The starting design is a 124-residue nanobody that sits against the strands and adjoining loops of a bacterial DUF2393 domain-containing protein, mainly through its CDR3.

Target sequence: MKIFIILLILGAGGYYGYQEFLDTSGTVKITGNIQVSQQGNFNINAPQLGPDLYMATISGTAKNTTNKPLKNVFIKYKVAGTGTSAIIFDLGPQQQMNFTTIGVQTQSKNPPFFLDNVLFEESN

Starting nanobody sequence: QVQLQESGGGLVQTGGSLRLSCKASGRTFSLYSMAWSRQAPGKQREFVASINWNGGSTYYSGSVKGRFTVSRDNAKETVYLQMNDLKPEDSAVYYCAADEYGEAGRFLKGYDYWGRGTQVTVSS

In silico complex, binder last:
């Protein structure tokens, strides 16, 4: 029983299905999570700011939920107030691709982050 | 907030060359992707070239590829457009644009900061 399994879906597949439809109704569905690693001080381009300098990236997937090809898909995040992004040049109908953003330096081990915007063109 | 000022425009003969500069002020230039666009009288603004935050990726419109080169000097907070083999159809006001998320593509949507433009006129 899926919603109860998913209630899973909702138990009904009705409720679970309804939530899934709502959750997946955007043109480009983004999933993303942050990876943070402590930076060493070897070959630094900036003076050491102490032992707590980290590099953060967002990695995830982008799915075109439509039957139209998309071009120039920009995936824009904020990480501790700093903008970062990834680009997918071509994202075909129903295609899913992985992305990783530019790295962001931060003094936070757990920087706050959020998806700020997704921009794209529909291909003709 | 970043402010952008283009320079280097002028009158040039067909087949000639110009180098445009765009000086940024007010923010950390090295985090931004930069783009050049142009607008001729009675025409829509069009994408010309772009360069990502560290200069590792450059992109060109089909009409200028092979003739124009975008580059940047982050220490001088300046992006350049070298324009060779100029044609009368290259005549336009050229605009510099900046995007704080760092990635670049063949796409002007999402560029929030714009210069005032510099005129390029190519005579027959």
């Amino acid at each position: 029983m899926k919603i109860f399994i998913i209630l899973l879906i909702l138990g009904a597949g009705g409720y679970y299905g309804y939530q899934e439809f709502l959750d997946t109704s955007g043109t480009v569905k983004i999933t993303g999570n942050i990876q943070v690693s402590q930076q060493g001080n070897f070959n630094i381009n900036a003076p050491q700011l102490g032992p707590d300098l980290y590099m953060a990236t967002i990695s995830g997937t982008a799915k075109n939920t439509t039957n139209k090809p998309l071009k120039n898909v920009f995936i824009k995040y904020k990480v501790a107030g700093t903008g970062t992004s990834a680009i997918i040049f071509d994202l075909g109908p129903q295609q899913q691709m992985n992305f990783t953003t530019i790295g962001v330096q931060t003094q936070s081990k757990n920087p706050p982050f959020f998806l700020d915007n997704v921009l794209f063109e529909e291909s003709n | 907030q970043v402010q952008l000022q283009e320079s280097g425009g002028g009158l040039v003969q067909t087949g000639g060359s110009l180098r445009l500069s765009c000086k940024a002020s007010g923010r950390t230039f090295s985090l931004y992707s930069m783009a050049w666009s142009r607008q001729a009288p009675g025409k829509q603004r069009e994408f010309v070239a772009s360069i990502n935050w560290n200069g590792g990726s450059t992109y060109y419109s089909g009409s200028v590829k092979g003739r124009f080169t975008v580059s940047r000097d982050n220490a001088k907070e300046t992006v350049y457009l070298q324009m060779n083999d100029l044609k009368p159809e290259d005549s336009a006001v050229y605009y510099c644009a900046a995007d704080e998320y760092g990635e670049a593509g063949r796409f002007l949507k999402g560029y929030d900061y714009w210069g005032r433009g510099t005129q390029v006129t190519v005579s027959s």

Residues are numbered sequentially along each chain, without an antibody scheme. In CDR3, the binder's Y101 pairs backbone to backbone with the target's S85, and its D99 and E100 form salt bridges with the target's K76 and K78. From CDR2, W53 and Y59 rest on the target's I102 and F89, respectively. All structures and binding effects here come from prediction, so they are plausible estimates and not measurements. Every swap is in the binder, and each variant is built from and compared with the best design so far.

The first variant swaps W to L at position 53, G to I at 102 and G to Y at 110. W53 lies against the target's I102, while G102 grazes the target's S85 and I102, and G110 its K76 and L119. Predicted binding is greatly reduced. No reliable pose emerges; crowding where the glycines were is one possible cause.

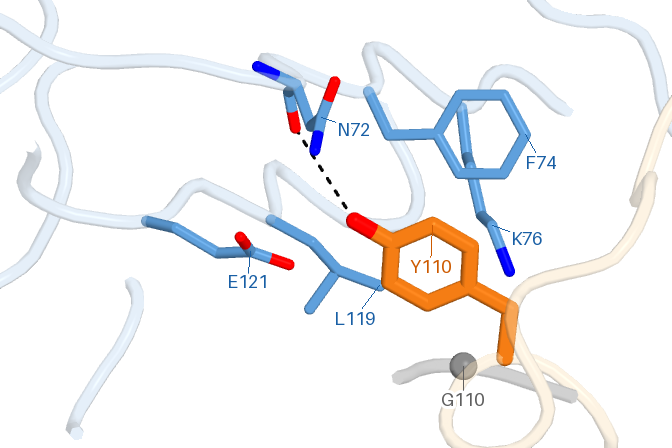
G to Y at position 110 near the target's F74, K76 and L119, with the old side chain gray, the new one orange and target residues blue. Each close-up shows one of several predicted models, with close polar atoms joined by dashes; the description keeps to bonds found in a majority of the models.

Again from the starting design, Y becomes F at position 101. The tyrosine contacts the target's K76, K78, G83 and T84 and hydrogen-bonds to its S85 and D116. Predicted affinity is far lower, and the binding mode is uncertain. Phenylalanine lacks only the hydroxyl, suggesting that the bond to D116 helps anchor the loop.

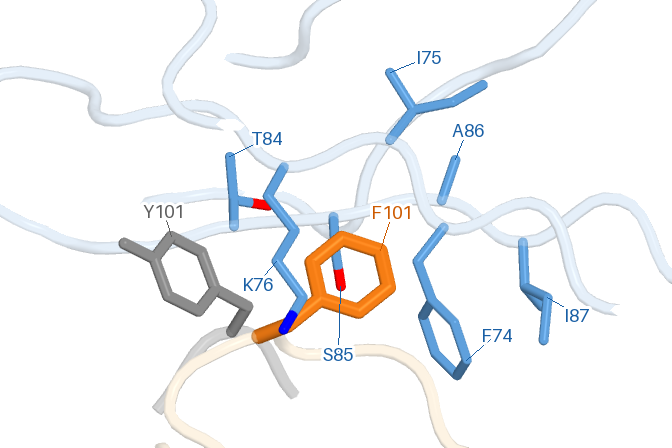
Y to F at position 101, laid onto the earlier pose, near the target's K76, T84 and S85.

Next come A to M at position 104, F to L at 107 and G to S at 110. A104 brushes the target's F74, I87 and F89, F107 rests against its N72, F74, F120 and E121, and G110 skims its K76 and L119. The set is predicted to impair binding severely. The nanobody has no clear placement, perhaps partly because an aromatic surface is lost.

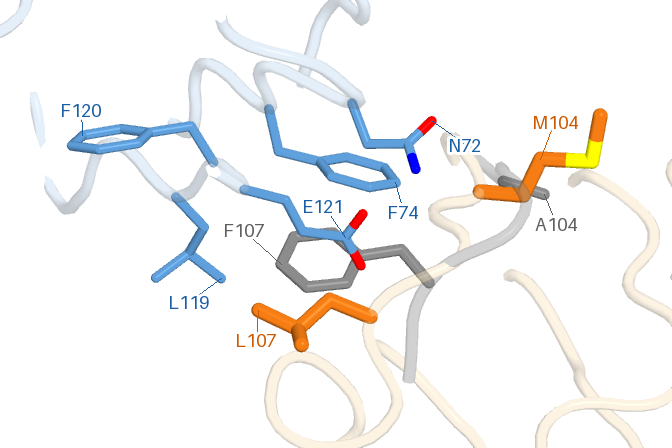
F to L at position 107 and A to M at 104, laid onto the earlier pose, with the target's N72, F74 and F120.

In CDR2, Y is swapped to I at position 59, where the ring meets the target's F89. Predicted binding is sharply reduced, with no dependable pose. A branched aliphatic side chain may be a poor substitute for the flat ring.

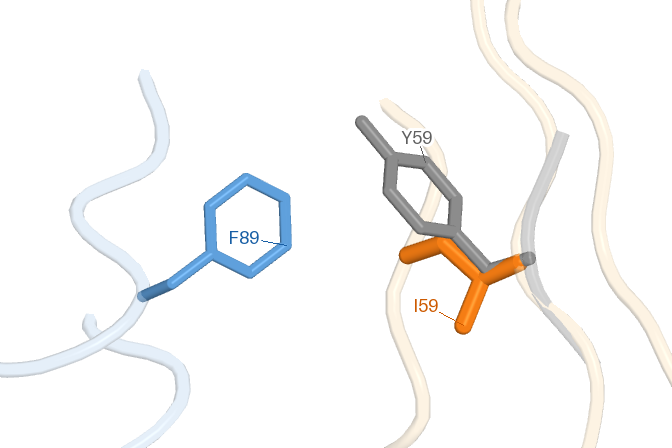
Y to I at position 59, laid onto the earlier pose, beside the target's F89.

Another variant swaps Y to A at position 59, trimming the same neighbor of the target's F89 to a methyl group. Predicted affinity is much lower, and the complex is poorly defined. Both results suggest that the starting design relies on this tyrosine, whether for contact or for supporting its own loops.

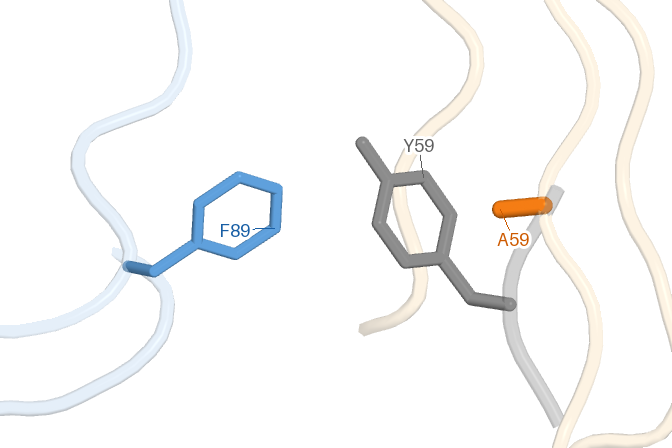
Y to A at position 59 beside the target's F89.

W to L at position 53 is then combined with E to V at 103 and A to S at 104. W53 touches the target's I102, and A104 lightly meets its F74, I87 and F89. E103 lies against the target's F74, S85, A86 and I102, with a hydrogen bond to S85. Predicted binding is strongly reduced. No convincing pose remains, and the three effects cannot be separated.

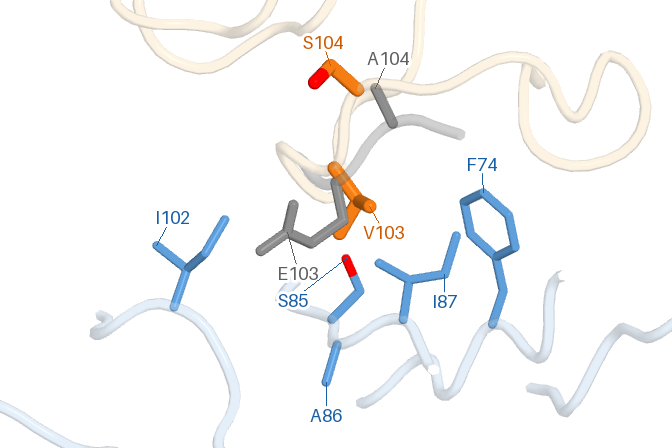
E to V at position 103 and A to S at 104, near the target's F74, S85, A86 and I102.

Y to H at position 101 replaces the ring that lies by the target's K76 and K78 and bonds to its D116. The swap is predicted to impair binding greatly, leaving the placement unclear. Histidine can hydrogen-bond, but it is shorter and may not reach D116 while filling the same space.

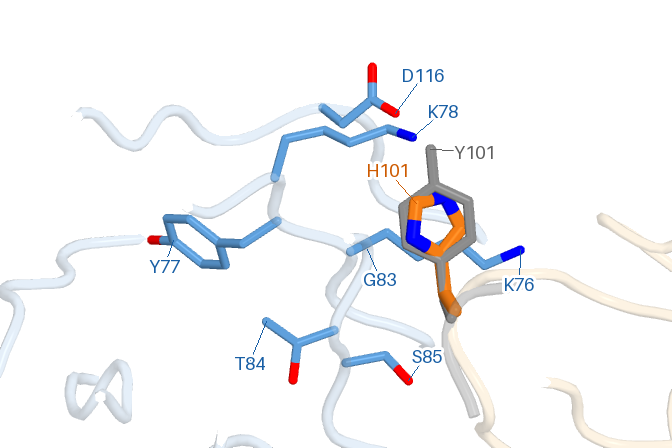
Y to H at position 101, laid onto the earlier pose, among the target's K76, K78 and D116.

The next variant carries Y to F at position 101, E to I at 103 and G to W at 105. Y101 bonds to the target's S85 and D116, E103 sits by its A86 and I102, and G105 grazes its F74, I87 and F89. Predicted affinity is far lower, with no trustworthy pose. The swap at 101 does this alone, so little can be learned about the others.

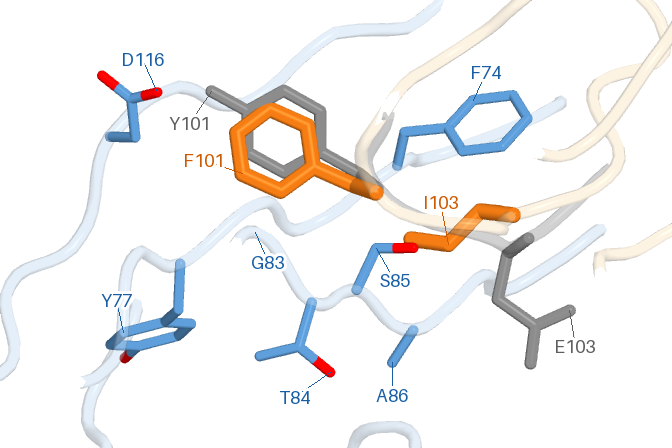
Y to F at position 101 and E to I at 103, laid onto the earlier pose, near the target's S85, A86 and D116.

Y to L at position 101 follows, with A to E at 104 and R to S at 106. Y101 reaches the target's D116, A104 borders its F74, I87 and F89, and R106 hydrogen-bonds to its N72. Predicted binding is heavily reduced, and no firm arrangement appears. Losing the tyrosine could suffice, though a new charge beside hydrophobic residues may contribute.

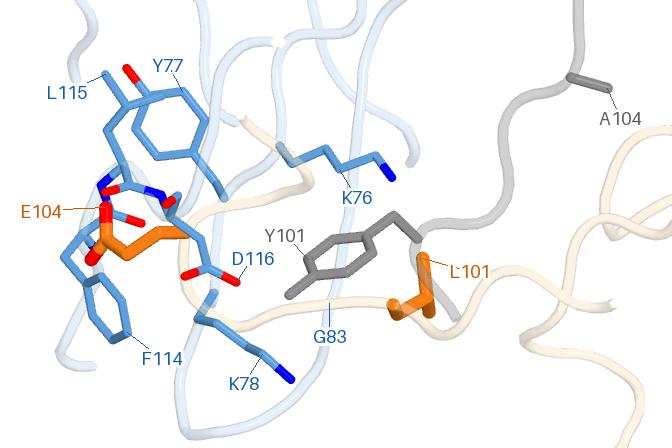
Y to L at position 101 and A to E at 104, laid onto the earlier pose, with the target's K76, K78 and D116.

Another variant swaps W to F at position 53, D to Q at 99 and E to L at 103. W53 and E103 both contact the target's I102, and D99 pairs with its K76. Predicted affinity is much lower, and the pose is unresolved. Removing two acidic groups near a lysine-bearing strand might matter, but no swap is isolated here.

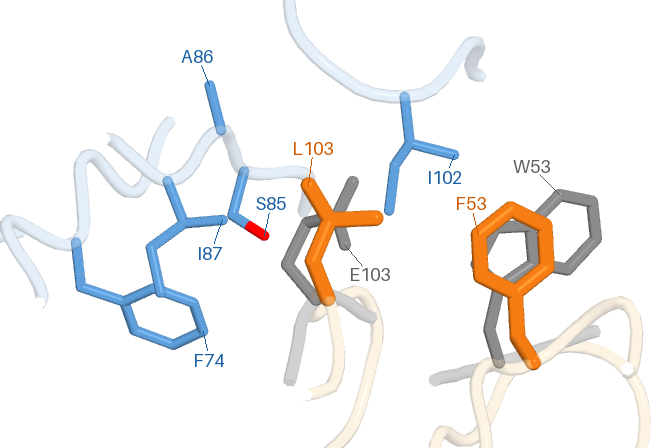
E to L at position 103 and W to F at 53, near the target's F74, A86 and I102.

E to Y at position 103 puts a ring where glutamate meets the target's F74, S85, A86 and I102. Predicted binding is greatly reduced, without a credible pose. The rigid ring may be too bulky for this space.

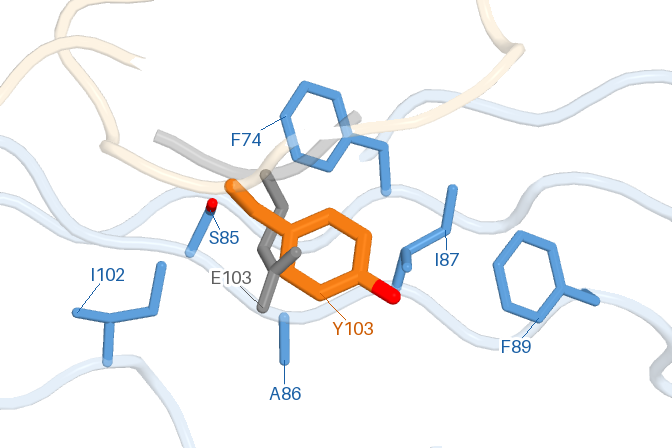
E to Y at position 103 among the target's F74, S85, A86 and I102.

L to Q at position 31, in CDR1, comes with G to I at 102 and R to T at 106. L31 just reaches the target's T82, G102 skims its S85 and I102, and R106 bonds to its N72. Together they are predicted to impair binding severely. The placement is again uncertain, as in the earlier variant with isoleucine at 102.

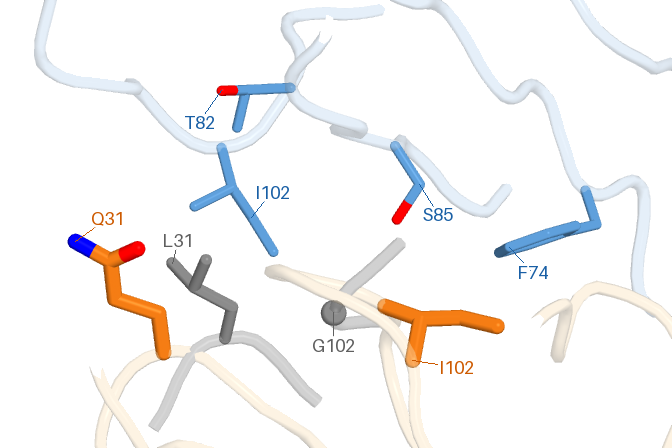
G to I at position 102 and L to Q at 31, near the target's T82, S85 and I102.

G to W at position 102, on its own, enlarges a residue in only light contact with the target's S85 and I102. Predicted affinity is far lower, and no pose is well supported. The loop probably runs too close to the target strand for a large side chain, or needs glycine's backbone freedom.

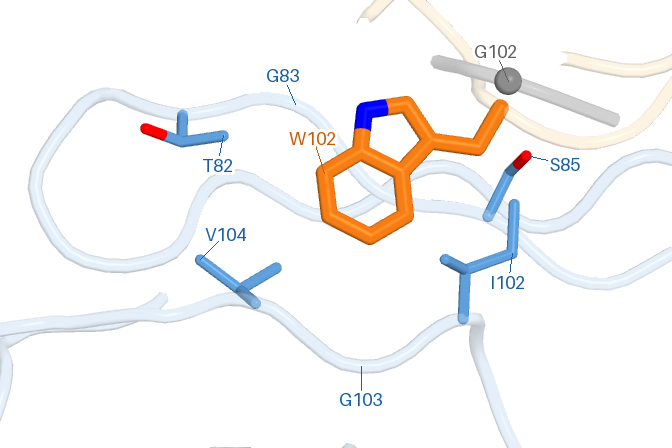
G to W at position 102, laid onto the earlier pose, near the target's S85, I102 and V104.

E to L at position 103 now appears alone, replacing the glutamate beside the target's F74, S85, A86 and I102. Predicted binding is improved, and this becomes the best design so far. Leucine nestles against the target's A86 and I102, a nonpolar patch that probably suits it better than a charge, though the bond from 103 to S85 is gone. The binder's D99 and A104 gain contact with the target's F74, and D112 takes over from D99 in the salt bridge to K76. The binder's Y59 leaves the target's F89, so that contact alone does not explain the earlier results at 59. The earlier loss with this leucine presumably involves the accompanying swaps at 53 or 99.

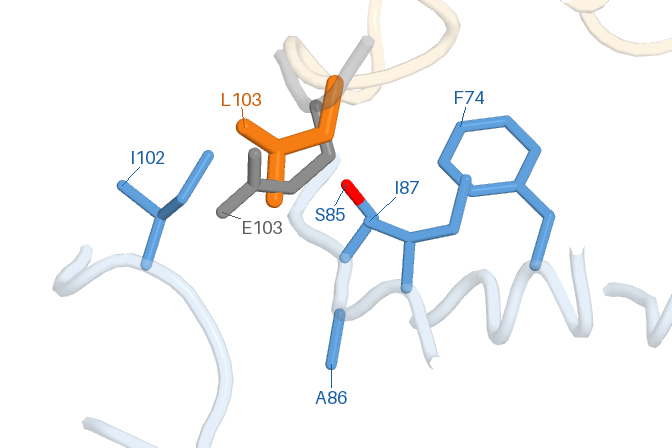
E to L at position 103 beside the target's A86 and I102.

From this new design, L becomes G at position 103, removing the side chain that touches the target's A86 and I102. Predicted binding is sharply reduced, and the pose becomes doubtful. Glycine probably leaves the patch uncovered and loosens the loop.

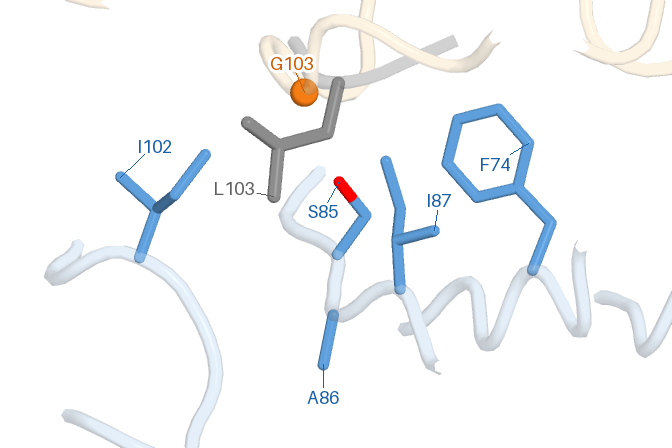
L to G at position 103 near the target's A86 and I102.

With L103 retained, the next variant swaps F to S at position 29, K to E at 109 and G to A at 110. F29 has no consistent target contact, K109 grazes the target's L119, and G110 brushes its F74, K76 and L119. Predicted affinity is higher, and all three swaps are carried forward. A110 rests on the target's F74 and makes a backbone hydrogen bond to its K76. S29 still has no lasting contact, and E109 sits near the target's E121, a potentially repulsive pairing. The binder's Y32 now touches the target's G83 and I102 and bonds to the G83 backbone. The binder's W53 loses contact with the target's I102, as do D99 and A104 with its F74. Alanine's snug fit is a plausible explanation, but no swap can be credited individually.

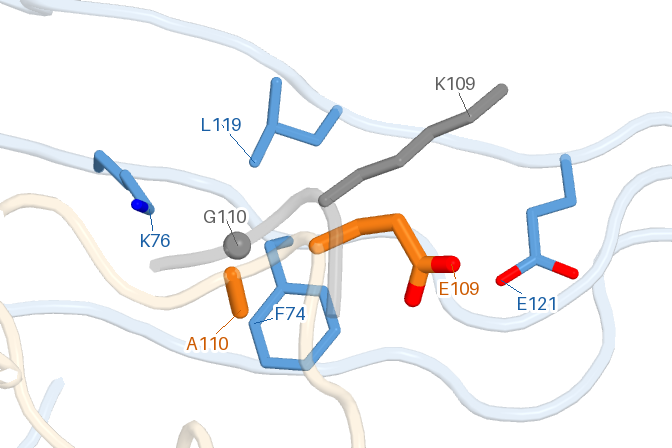
G to A at position 110 and K to E at 109, near the target's F74, K76, L119 and E121.

That design then receives G to V at position 102, L to S at 103 and F to Y at 107. G102 now makes a backbone hydrogen bond to the target's S85, L103 covers its A86 and I102, and F107 lies against its N72, F74, I87 and F89. The combination is predicted to impair binding greatly, with no reliable pose. Crowding at 102 or lost nonpolar contact at 103 would fit the earlier single swaps.

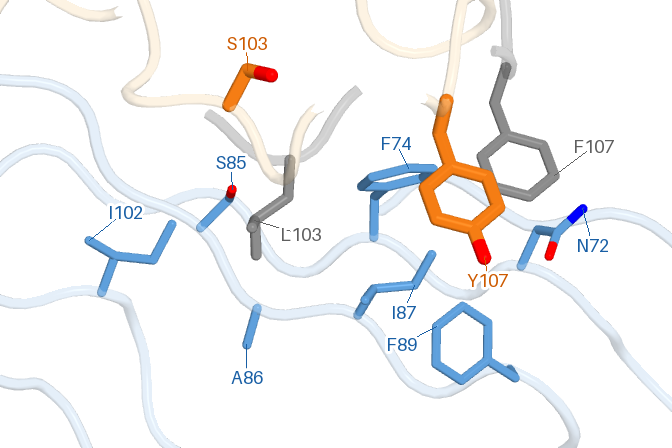
F to Y at position 107 and L to S at 103, near the target's F74, A86, F89 and I102.

The best design overall carries F to S at position 29, E to L at 103, K to E at 109 and G to A at 110. Its predicted binding is improved over the start, and its interface is modelled with confidence.

Final nanobody sequence: QVQLQESGGGLVQTGGSLRLSCKASGRTSSLYSMAWSRQAPGKQREFVASINWNGGSTYYSGSVKGRFTVSRDNAKETVYLQMNDLKPEDSAVYYCAADEYGLAGRFLEAYDYWGRGTQVTVSS

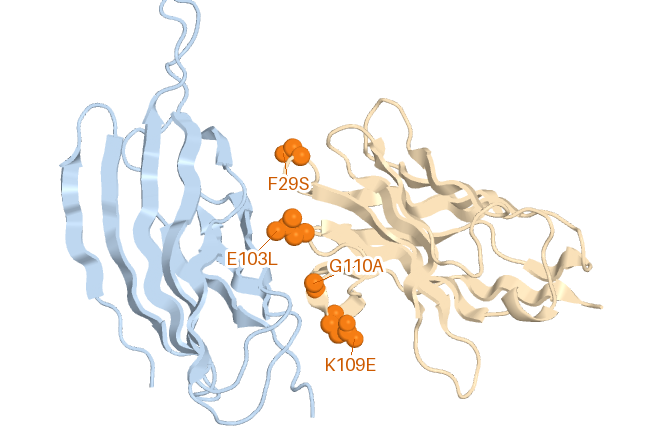
The whole final complex, with the target pale blue, the binder pale orange and side chains that differ from the start as orange spheres.

Against this target, the predictions favor a CDR3 that pairs with the strand at the target's S85. Single swaps support tyrosine at binder position 101, reaching the target's D116, glycine at 102, and leucine at 103, covering the target's A86 and I102. Less directly supported are F107 and A110 around the target's F74, Y32 at its G83, and the acidic E100 and D112 opposite its K78 and K76. The predictions disfavor replacing the binder's Y101, adding bulk at 102, or putting tyrosine or glycine at 103. Y59 is also best kept, although it has no listed role at the final interface and was swapped only in the starting design.